# Reshaping a minibinder for a bacterial sulfotransferase

The target is a bacterial protein of the sulfotransferase family, or possibly one domain of it. The binding site spans two helices, around a leucine each, along with neighboring loops and strands.

The target sequence: MIVFLAGMQRSGSTFAFNIARDVLTKRGKLHQQAAFDIPAELAAAGPCDHLLLKSHDMDELGINLARTGAIRVICTIRRPEDAVASFMETFGLPEADSIILIKAWLALYEKIRDVALTLDYDFLDRHPIRAAHTIGRFLSPDVGWREARTIARRHAKHAVKAMADHLDRTAPGVQDLGYSYYDQTTFFHRKHVSSLTSVAAEQRLPPDQAARIRQAFADYQPNR

The starting binder, 63 residues long: MEFLKRMDPEEFPEFIDVVERLFRENIPEVRDPEKKAEAERLLPEFVRRARENFRKVLAARRR

Backbone model:
């Protein structure tokens, strides 16, 4: 099958991707890749039973195929102001650029939300076993709670954070400048681990800046 | 890890056939007849565009 993980930046999309990978890898030969253009990523993939792509963007043909149901789409989402604040803190990106990127993703989400499996960041953080079961059932009807629990525990925030903290202690602090070379299979780097904490924009930023960012998304109203 | 490696260029024509097969296996599972017909119309263009993008990837790798 073809699965596209189209998550908002800073919304737990890597955790959702790792769950999907573990489900699909157990059920056939998997090719996995980060993608910004579905046709280009398909062109680069090897012989496989399943294709798993991760991107914050999707081209028009990908959107149209997703809307037919021919591609399975998983979206992760977060309060836009929280995602912006996380983006600015983690990568030093200017406020205006961070807002533009998150707005671009929300525009994509409006085109695909009615056919996508959507997972909220707070749900992923608070209920990782239920998240793994939900993703698993979306991909394969034979995914049970035992498998979901195993997958969720493998990718739990505290397990990933503990592993990254051990790497920091055993690798002299010289690598803190270039921590971004972590395992490409999991897409975790030092920066991702350090930002796994669920923190509201109001806790990261001055109150007036957080309010300005919130106002930039005032027209966005996620439906239930 | 073997699954992290990119495909050998000589294997790519077979891969495009695998991709088309994956879509042809998924399209029958689409319940809505109008959406199923739309997926069937989109697939040839999607495959054609994938082959064009592969030529670009090969050109970039051979530089």
């Amino acid at each position: 099958m073809i699965v596209f993980l189209a998550g908002m930046q800073r919304s737990g999309s890597t955790f959702a991707f790792n769950i999907a990978r573990d489900v699909l890898t157990k059920r056939g030969k998997l090719h996995q890749q980060a993608a910004f253009d579905i046709p280009a990523e398909l062109a680069a993939a090897g012989p496989c039973d399943h294709l798993l792509l991760k991107s914050h963007d999707m081209d028009e043909l990908g959107i149209n195929l997703a809307r037919t149901g021919a591609i399975r789409v998983i979206c992760t989402i977060r309060r836009p102001e929280d995602a912006v604040a996380s983006f600015m803190e983690t990568f030093g990106l200017p406020e205006a650029d961070s807002i533009i990127l998150i707005k671009a993703w929300l525009a994509l989400y409006e085109k695909i939300r009615d056919v996508a499996l959507t997972l909220d960041y707070d749900f992923l953080d608070r209920h990782p076993i239920r998240a793994a079961h939900t993703i698993g059932r979306f991909l394969s009807p034979d995914v049970g709670w035992r498998e979901a629990r195993t997958i969720a525990r493998r990718h739990a925030k505290h397990a990933v954070k503990a592993m990254a903290d051990h790497l920091d202690r055993t690798a002299p602090g010289v690598q803190d400048l270039g921590y971004s070379y972590y395992d490409q299979t999991t897409f975790f780097h030092r920066k991702h681990v350090s930002s796994l904490t669920s923190v509201a924009a109001e806790q990261r930023l001055p109150p007036d800046q957080a309010a300005r960012i919130r106002q930039a998304f005032a027209d966005y109203q996620p439906n239930r | 890890m073997e699954f992290l490696k990119r495909m050998d260029p000589e294997e790519f024509p077979e891969f495009i056939d695998v991709v088309e097969r994956l879509f042809r296996e998924n399209i029958p599972e689409v319940r809505d007849p109008e959406k199923k017909a739309e997926a069937e119309r989109l697939l040839p263009e999607f495959v054609r565009r994938a082959r064009e993008n592969f030529r670009k990837v090969l050109a970039a790798r051979r530089r």

At the outset, the binder's second and third helices lie against the target's Ile2, Leu42 and the stretch from Leu61 to Ile71. Each mutant is compared with the baseline, the best design so far. All structures and outcomes here are computed, and none has been measured.

## 1. What happens when Phe3 becomes Thr?

The binder's Phe3, in its first helix, has no steady target contact. Predicted binding is essentially unchanged. Threonine finds no partner either, so the baseline stays.

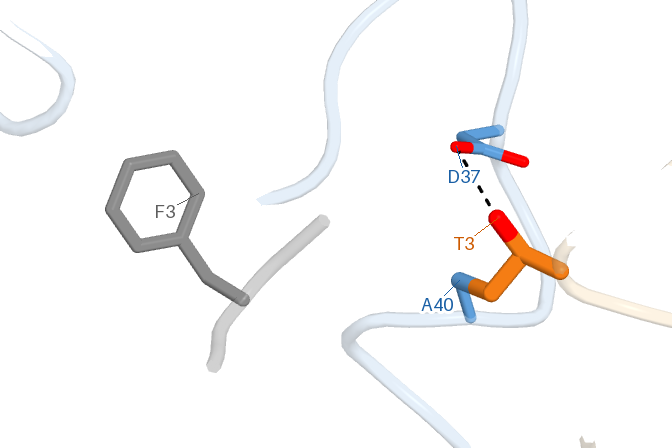
Phe3 to Thr near target Asp37 and Ala40, with the old side chain gray, the new one orange and target residues blue. Throughout, dashed lines are the polar contacts of just the one model drawn; the text follows the consensus of the predictions, so the two can differ.

## 2. How does Phe23 to Val with Ala39 to Met fare?

Phe23, in the binder's second helix, rests on target Ile2, Leu65, Ala70 and Ile71, while Ala39, in the third, meets target Thr68. The modelled interaction gets weaker, and no reliable pose emerges. Valine may underfill the greasy patch or methionine may crowd Thr68, but the pairing hides which matters.

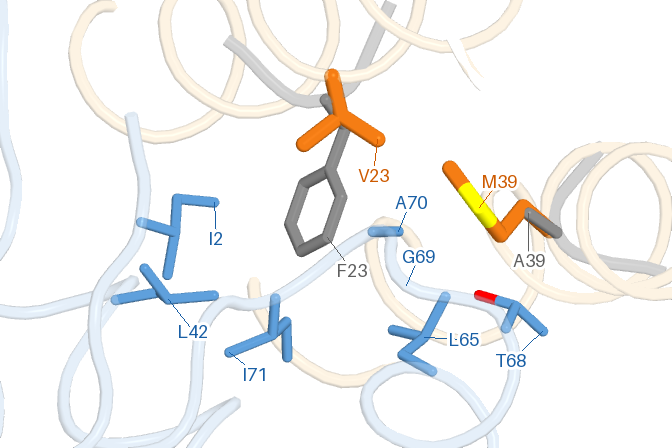
Phe23 to Val and Ala39 to Met, overlaid on the earlier pose by target Ile2, Leu65 and Thr68.

## 3. What about Met7 to Leu with Val19 to Ala?

Neither the binder's loop residue Met7 nor its second-helix Val19 consistently touches the target. The mutant comes out behind in the prediction, with its placement uncertain. The contacts offer no explanation.

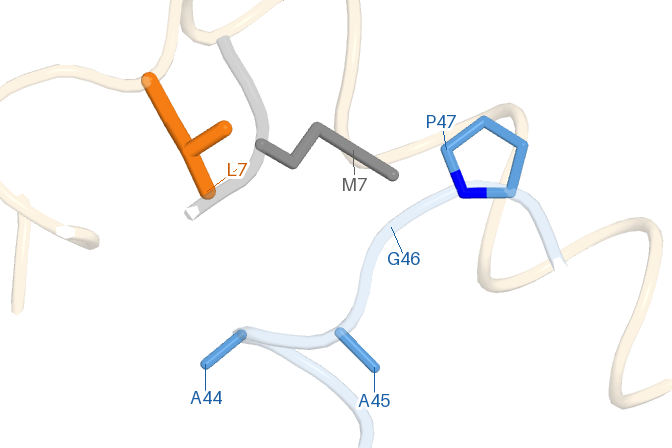
Met7 to Leu, overlaid on the earlier pose near target Ala44 through Pro47.

## 4. Does Phe12 to Val make a difference?

Phe12, early in the binder's second helix, has no regular target partner. Predicted affinity stays about level. Valine also makes no steady contact, and although a few contacts rearrange elsewhere, the baseline is kept.

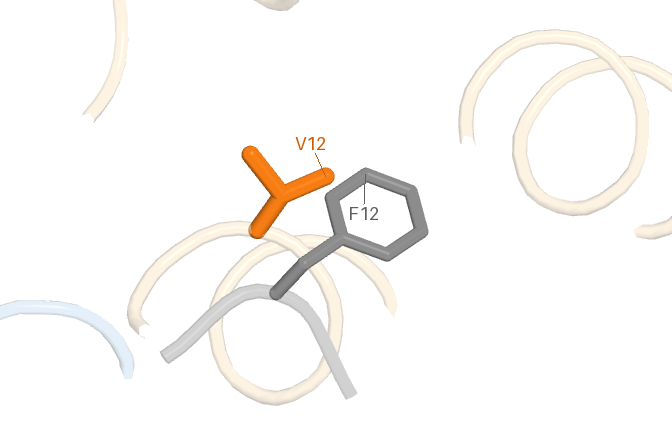
Phe12 to Val, with no target residue close enough to draw.

## 5. What does Phe15 to His do?

The binder's Phe15 lies against target Leu42 from the second helix. With histidine, predicted binding is improved, making this the new baseline.

The pose shifts: His15 settles on target Ala43, Ala44 and Ala45, and binder Val18 reaches target Gly46. A target helix ends here, and such ends tend to expose backbone carbonyls, which plausibly suit a polar ring.

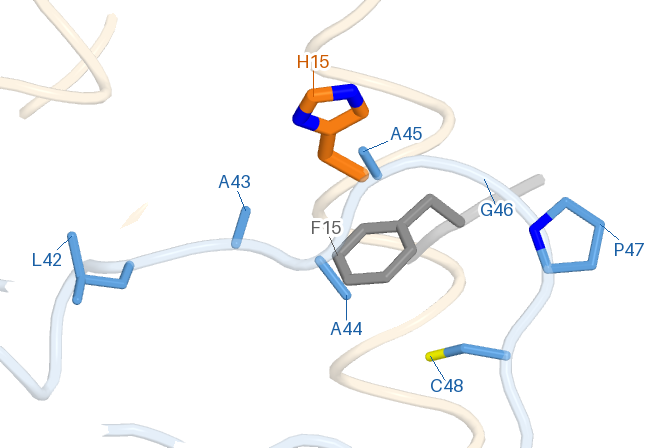
Phe15 to His beside target Leu42 through Cys48.

## 6. Where do Leu22 to Ala and Ile27 to Arg lead?

In the binder's second helix, Leu22 covers target Ile2 and Asp49, and Ile27 grazes target Ala70. Predicted affinity decreases sharply, and the model cannot place the binder with confidence. Lost hydrophobic cover or a charge beside a nonpolar patch could each be responsible.

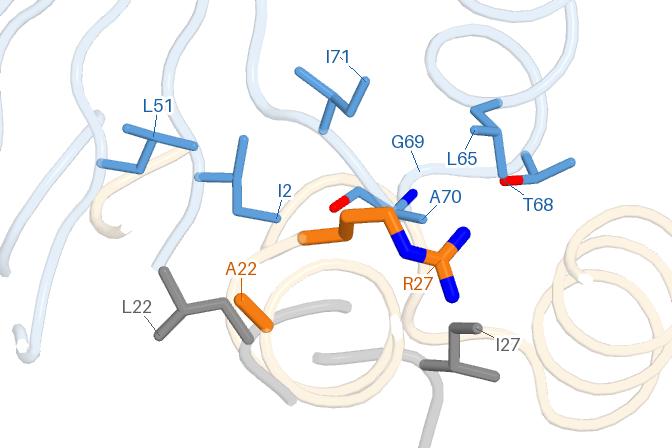
Leu22 to Ala and Ile27 to Arg, overlaid on the earlier pose near target Ile2 and Ala70.

## 7. And if His15 becomes Ile?

The binder's His15 sits on target Ala43 through Ala45. The change is computed to be unfavorable and yields no dependable pose. Like phenylalanine, isoleucine has no polar group, which may count against it at this helix end.

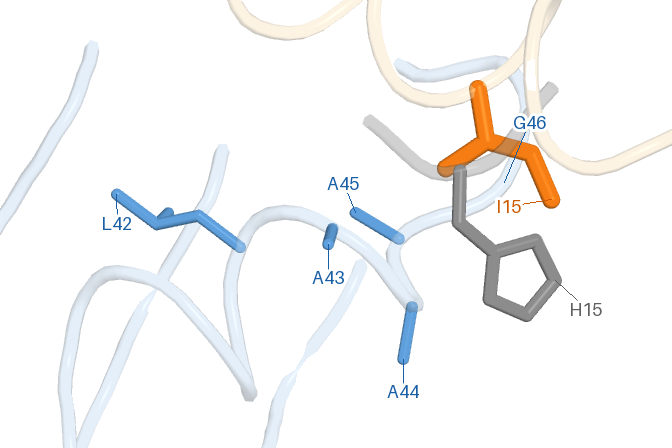
His15 to Ile beside target Leu42 through Gly46.

## 8. What follows from Ile16 to Ala?

Ile16, in the binder's second helix, only brushes target Ala43. Predicted binding is reduced, and the pose becomes uncertain. So light a contact explains little, though isoleucine might also support the binder's own fold.

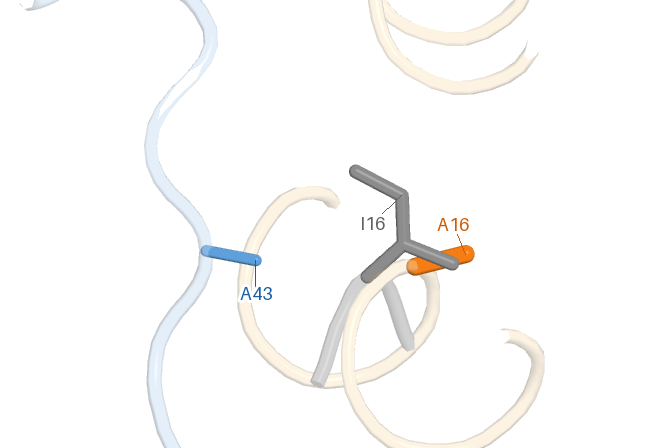
Ile16 to Ala, overlaid on the earlier pose near target Ala43.

## 9. How does Pro28 to Ser play out?

Pro28, late in the binder's second helix, makes no lasting target contact. The modelled interaction gets much stronger, and serine joins the baseline.

Ser28 has no steady partner either. However, binder Asn26 now hydrogen bonds to the backbone of target Ile2 and Ala70 and nestles against the latter, while Val18 loses target Gly46. Proline lacks a backbone NH and distorts helices, so replacing it may let this turn bring Asn26 into position.

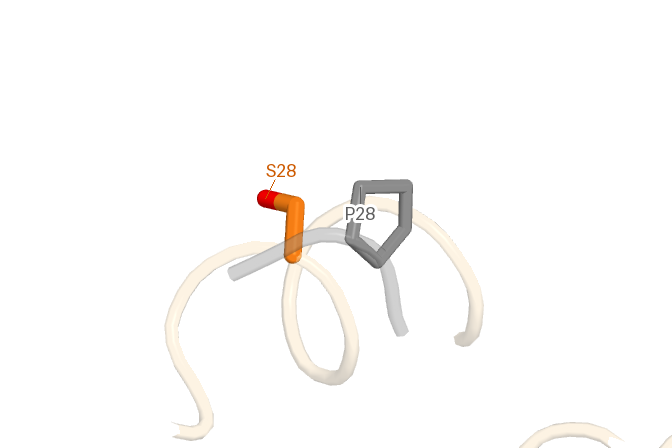
Pro28 to Ser, with no target residue within drawing range.

## 10. What happens when Phe12 becomes Arg?

The binder's Phe12 still lacks a steady target contact. Predicted affinity decreases. Arginine gains no partner, the pose moves, and binder Met1 leaves target Glu41. Since valine was tolerated earlier, arginine's charge or length seems a likelier cause than the missing ring.

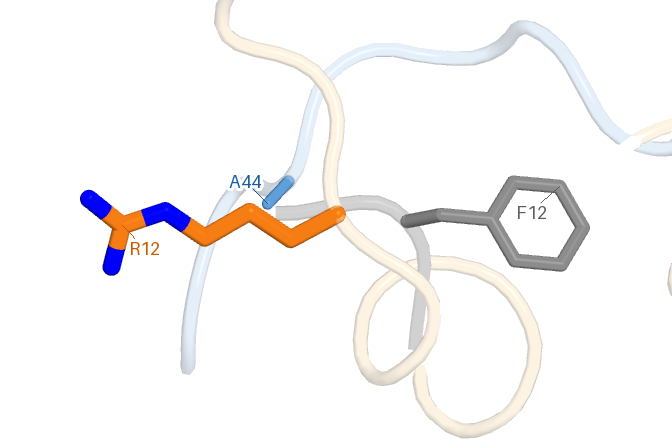
Phe12 to Arg near target Ala44.

## 11. What comes of Glu38 to Arg with Phe46 to Leu?

On the binder's third helix, Glu38 leans on target Thr68, and Phe46 contacts target Pro39, Ala40, Leu42 and Leu61. The pair comes out ahead in the prediction, and both changes carry forward.

Leu46 fits against target Pro39, Leu61 and Leu65. Arg38 keeps Thr68 but sits near target Arg67, a potentially repulsive neighbor. Elsewhere, binder Phe23 reaches target Leu42, Arg49 reaches target Pro39, and His15 gains a hydrogen bond to the target's Ala43 backbone. The binder may be seating more snugly, but neither change can be credited alone.

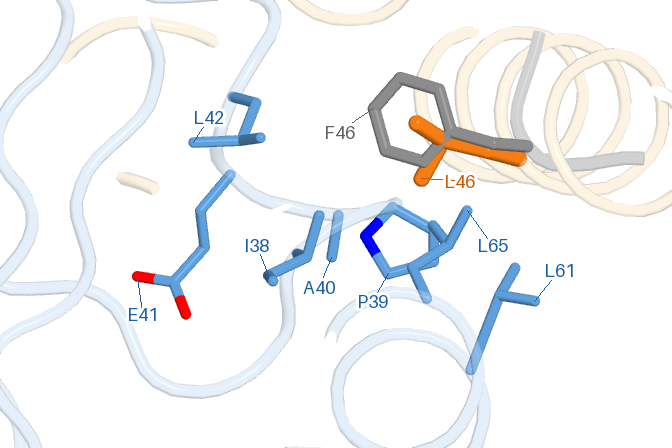
Phe46 to Leu among target Pro39, Leu42, Leu61 and Leu65.

## 12. How does Phe23 to Met compare?

The binder's Phe23 now spans target Ile2, Leu42, Leu65, Ala70 and Ile71. Predicted binding is greatly reduced.

Methionine misses Leu42 and Ile71, and binder Ile27 slips off Ala70. A new salt bridge from binder Arg49 to target Asp59 does not make up the difference. A slender chain probably cannot cover this patch as a broad ring does.

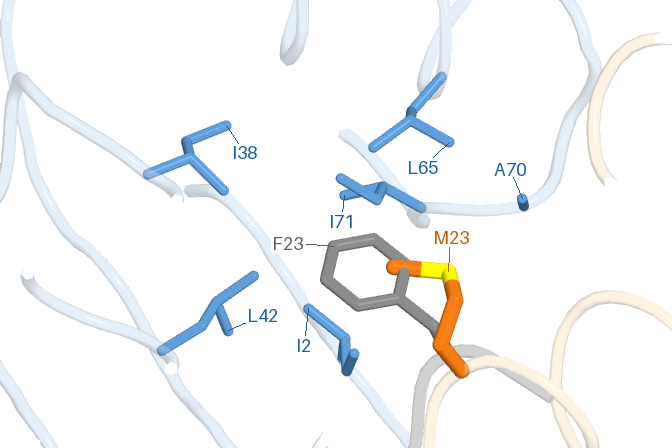
Phe23 to Met among target Ile2, Leu42, Leu65, Ala70 and Ile71.

## 13. What does His15 to Phe do in this setting?

The binder's His15 hydrogen bonds to the backbone of target Ala43 and Ala45 and also touches Gly46. The change is computed to be strongly unfavorable.

Phe15 contacts target His31 and Ala45 without those bonds, and the binder's first few residues lose contacts along the target's Ala40 to Ala44 stretch. This supports the idea that histidine's polarity matters here.

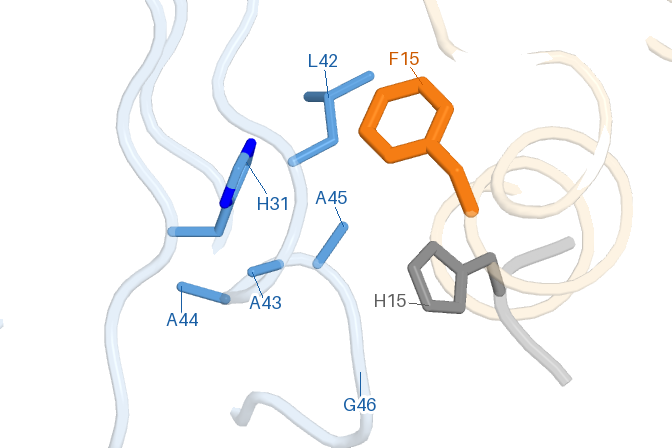
His15 to Phe near target His31 and Leu42 through Gly46.

## 14. What about Phe23 to Leu?

The binder's Phe23 again starts with its five nonpolar partners. The modelled interaction gets far weaker.

Leucine retains only target Ile2 and Leu65. Binder Asn26 also loses its bond to the Ile2 backbone, and Ile27 leaves target Ala70. As with methionine, being hydrophobic appears insufficient without the ring's breadth.

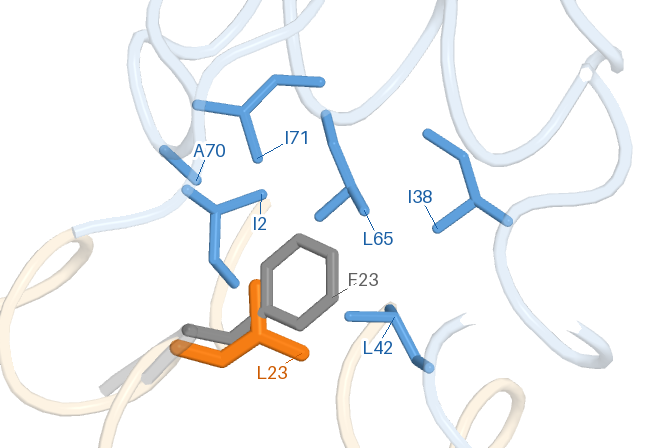
Phe23 to Leu amid target Ile2, Leu42, Leu65, Ala70 and Ile71.

## 15. Does Ala39 to Gly matter?

The binder's Ala39 sets its methyl group against target Thr68. Predicted affinity decreases. Glycine only skims target Leu65 and Thr68, and its flexibility may also loosen the third helix.

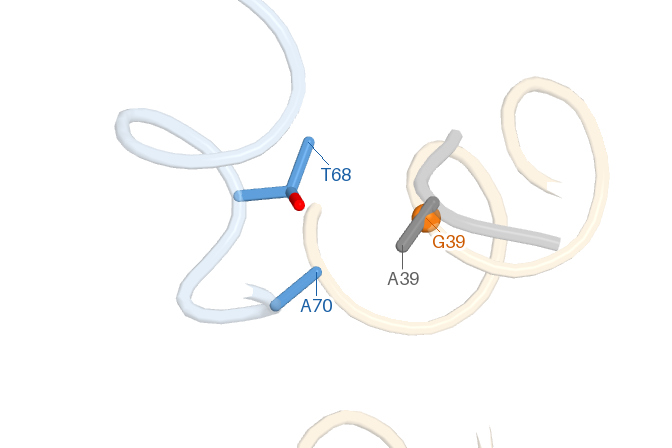
Ala39 to Gly near target Thr68 and Ala70.

## 16. What happens when Val18 becomes Leu?

Val18, in the binder's second helix, rests on target Gly46. This mutant comes out far behind in the prediction. Leucine meets target Pro47 instead, and binder Ile27 loses target Ala70. The longer side chain may nudge the helix off the loop, though the contacts only partly explain so large a drop.

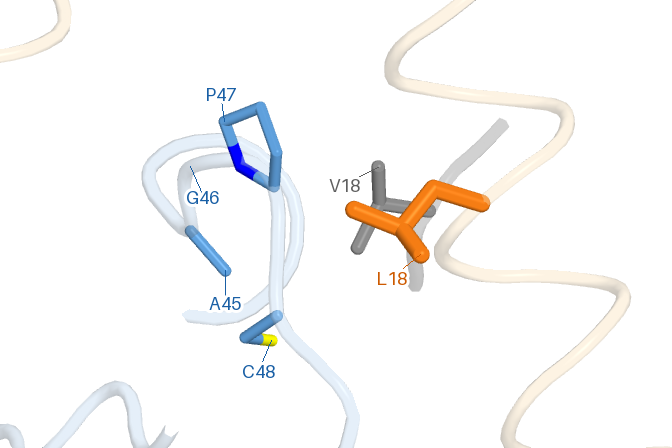
Val18 to Leu beside target Ala45 through Cys48.

## What this target wants

The best design is mutant 11, carrying Phe15 to His, Pro28 to Ser, Glu38 to Arg and Phe46 to Leu. It comes out far ahead of the start in the prediction, with a confidently modelled interface.

Its sequence: MEFLKRMDPEEFPEHIDVVERLFRENISEVRDPEKKARAERLLPELVRRARENFRKVLAARRR

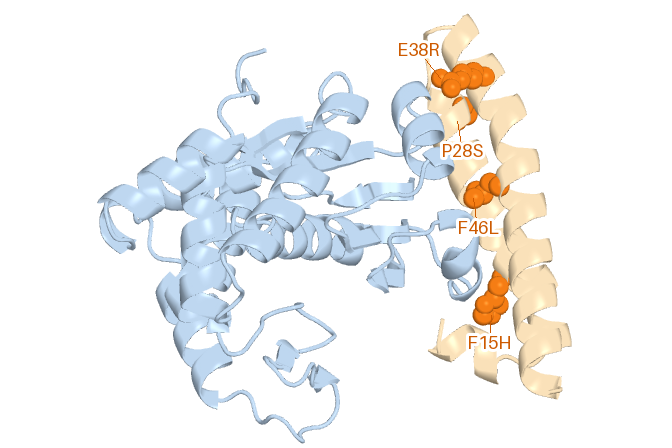
The final complex, with the target pale blue, the binder pale orange and changed side chains as orange spheres.

The predictions favor a broad aromatic ring at binder position 23, covering target Ile2, Leu42, Leu65, Ala70 and Ile71. Binder Leu22, Leu42 and Leu46 extend that hydrophobic cover, although Leu46 was only tested alongside Arg38.

Around this center, they favor polar groups that meet the target's backbone: His15 at target Ala43 and Ala45, and Asn26 at target Ile2 and Ala70, apparently helped by serine replacing proline at 28. Compact side chains suit the close approaches, with Val18 at target Gly46 and Ala39 at target Thr68.

The models argue against smaller nonaromatic residues at binder position 23, purely hydrophobic ones at 15, leucine at 18, glycine at 39, alanine at 16 and arginine at 12. Even positions with little or no target contact can shift predicted binding in either direction.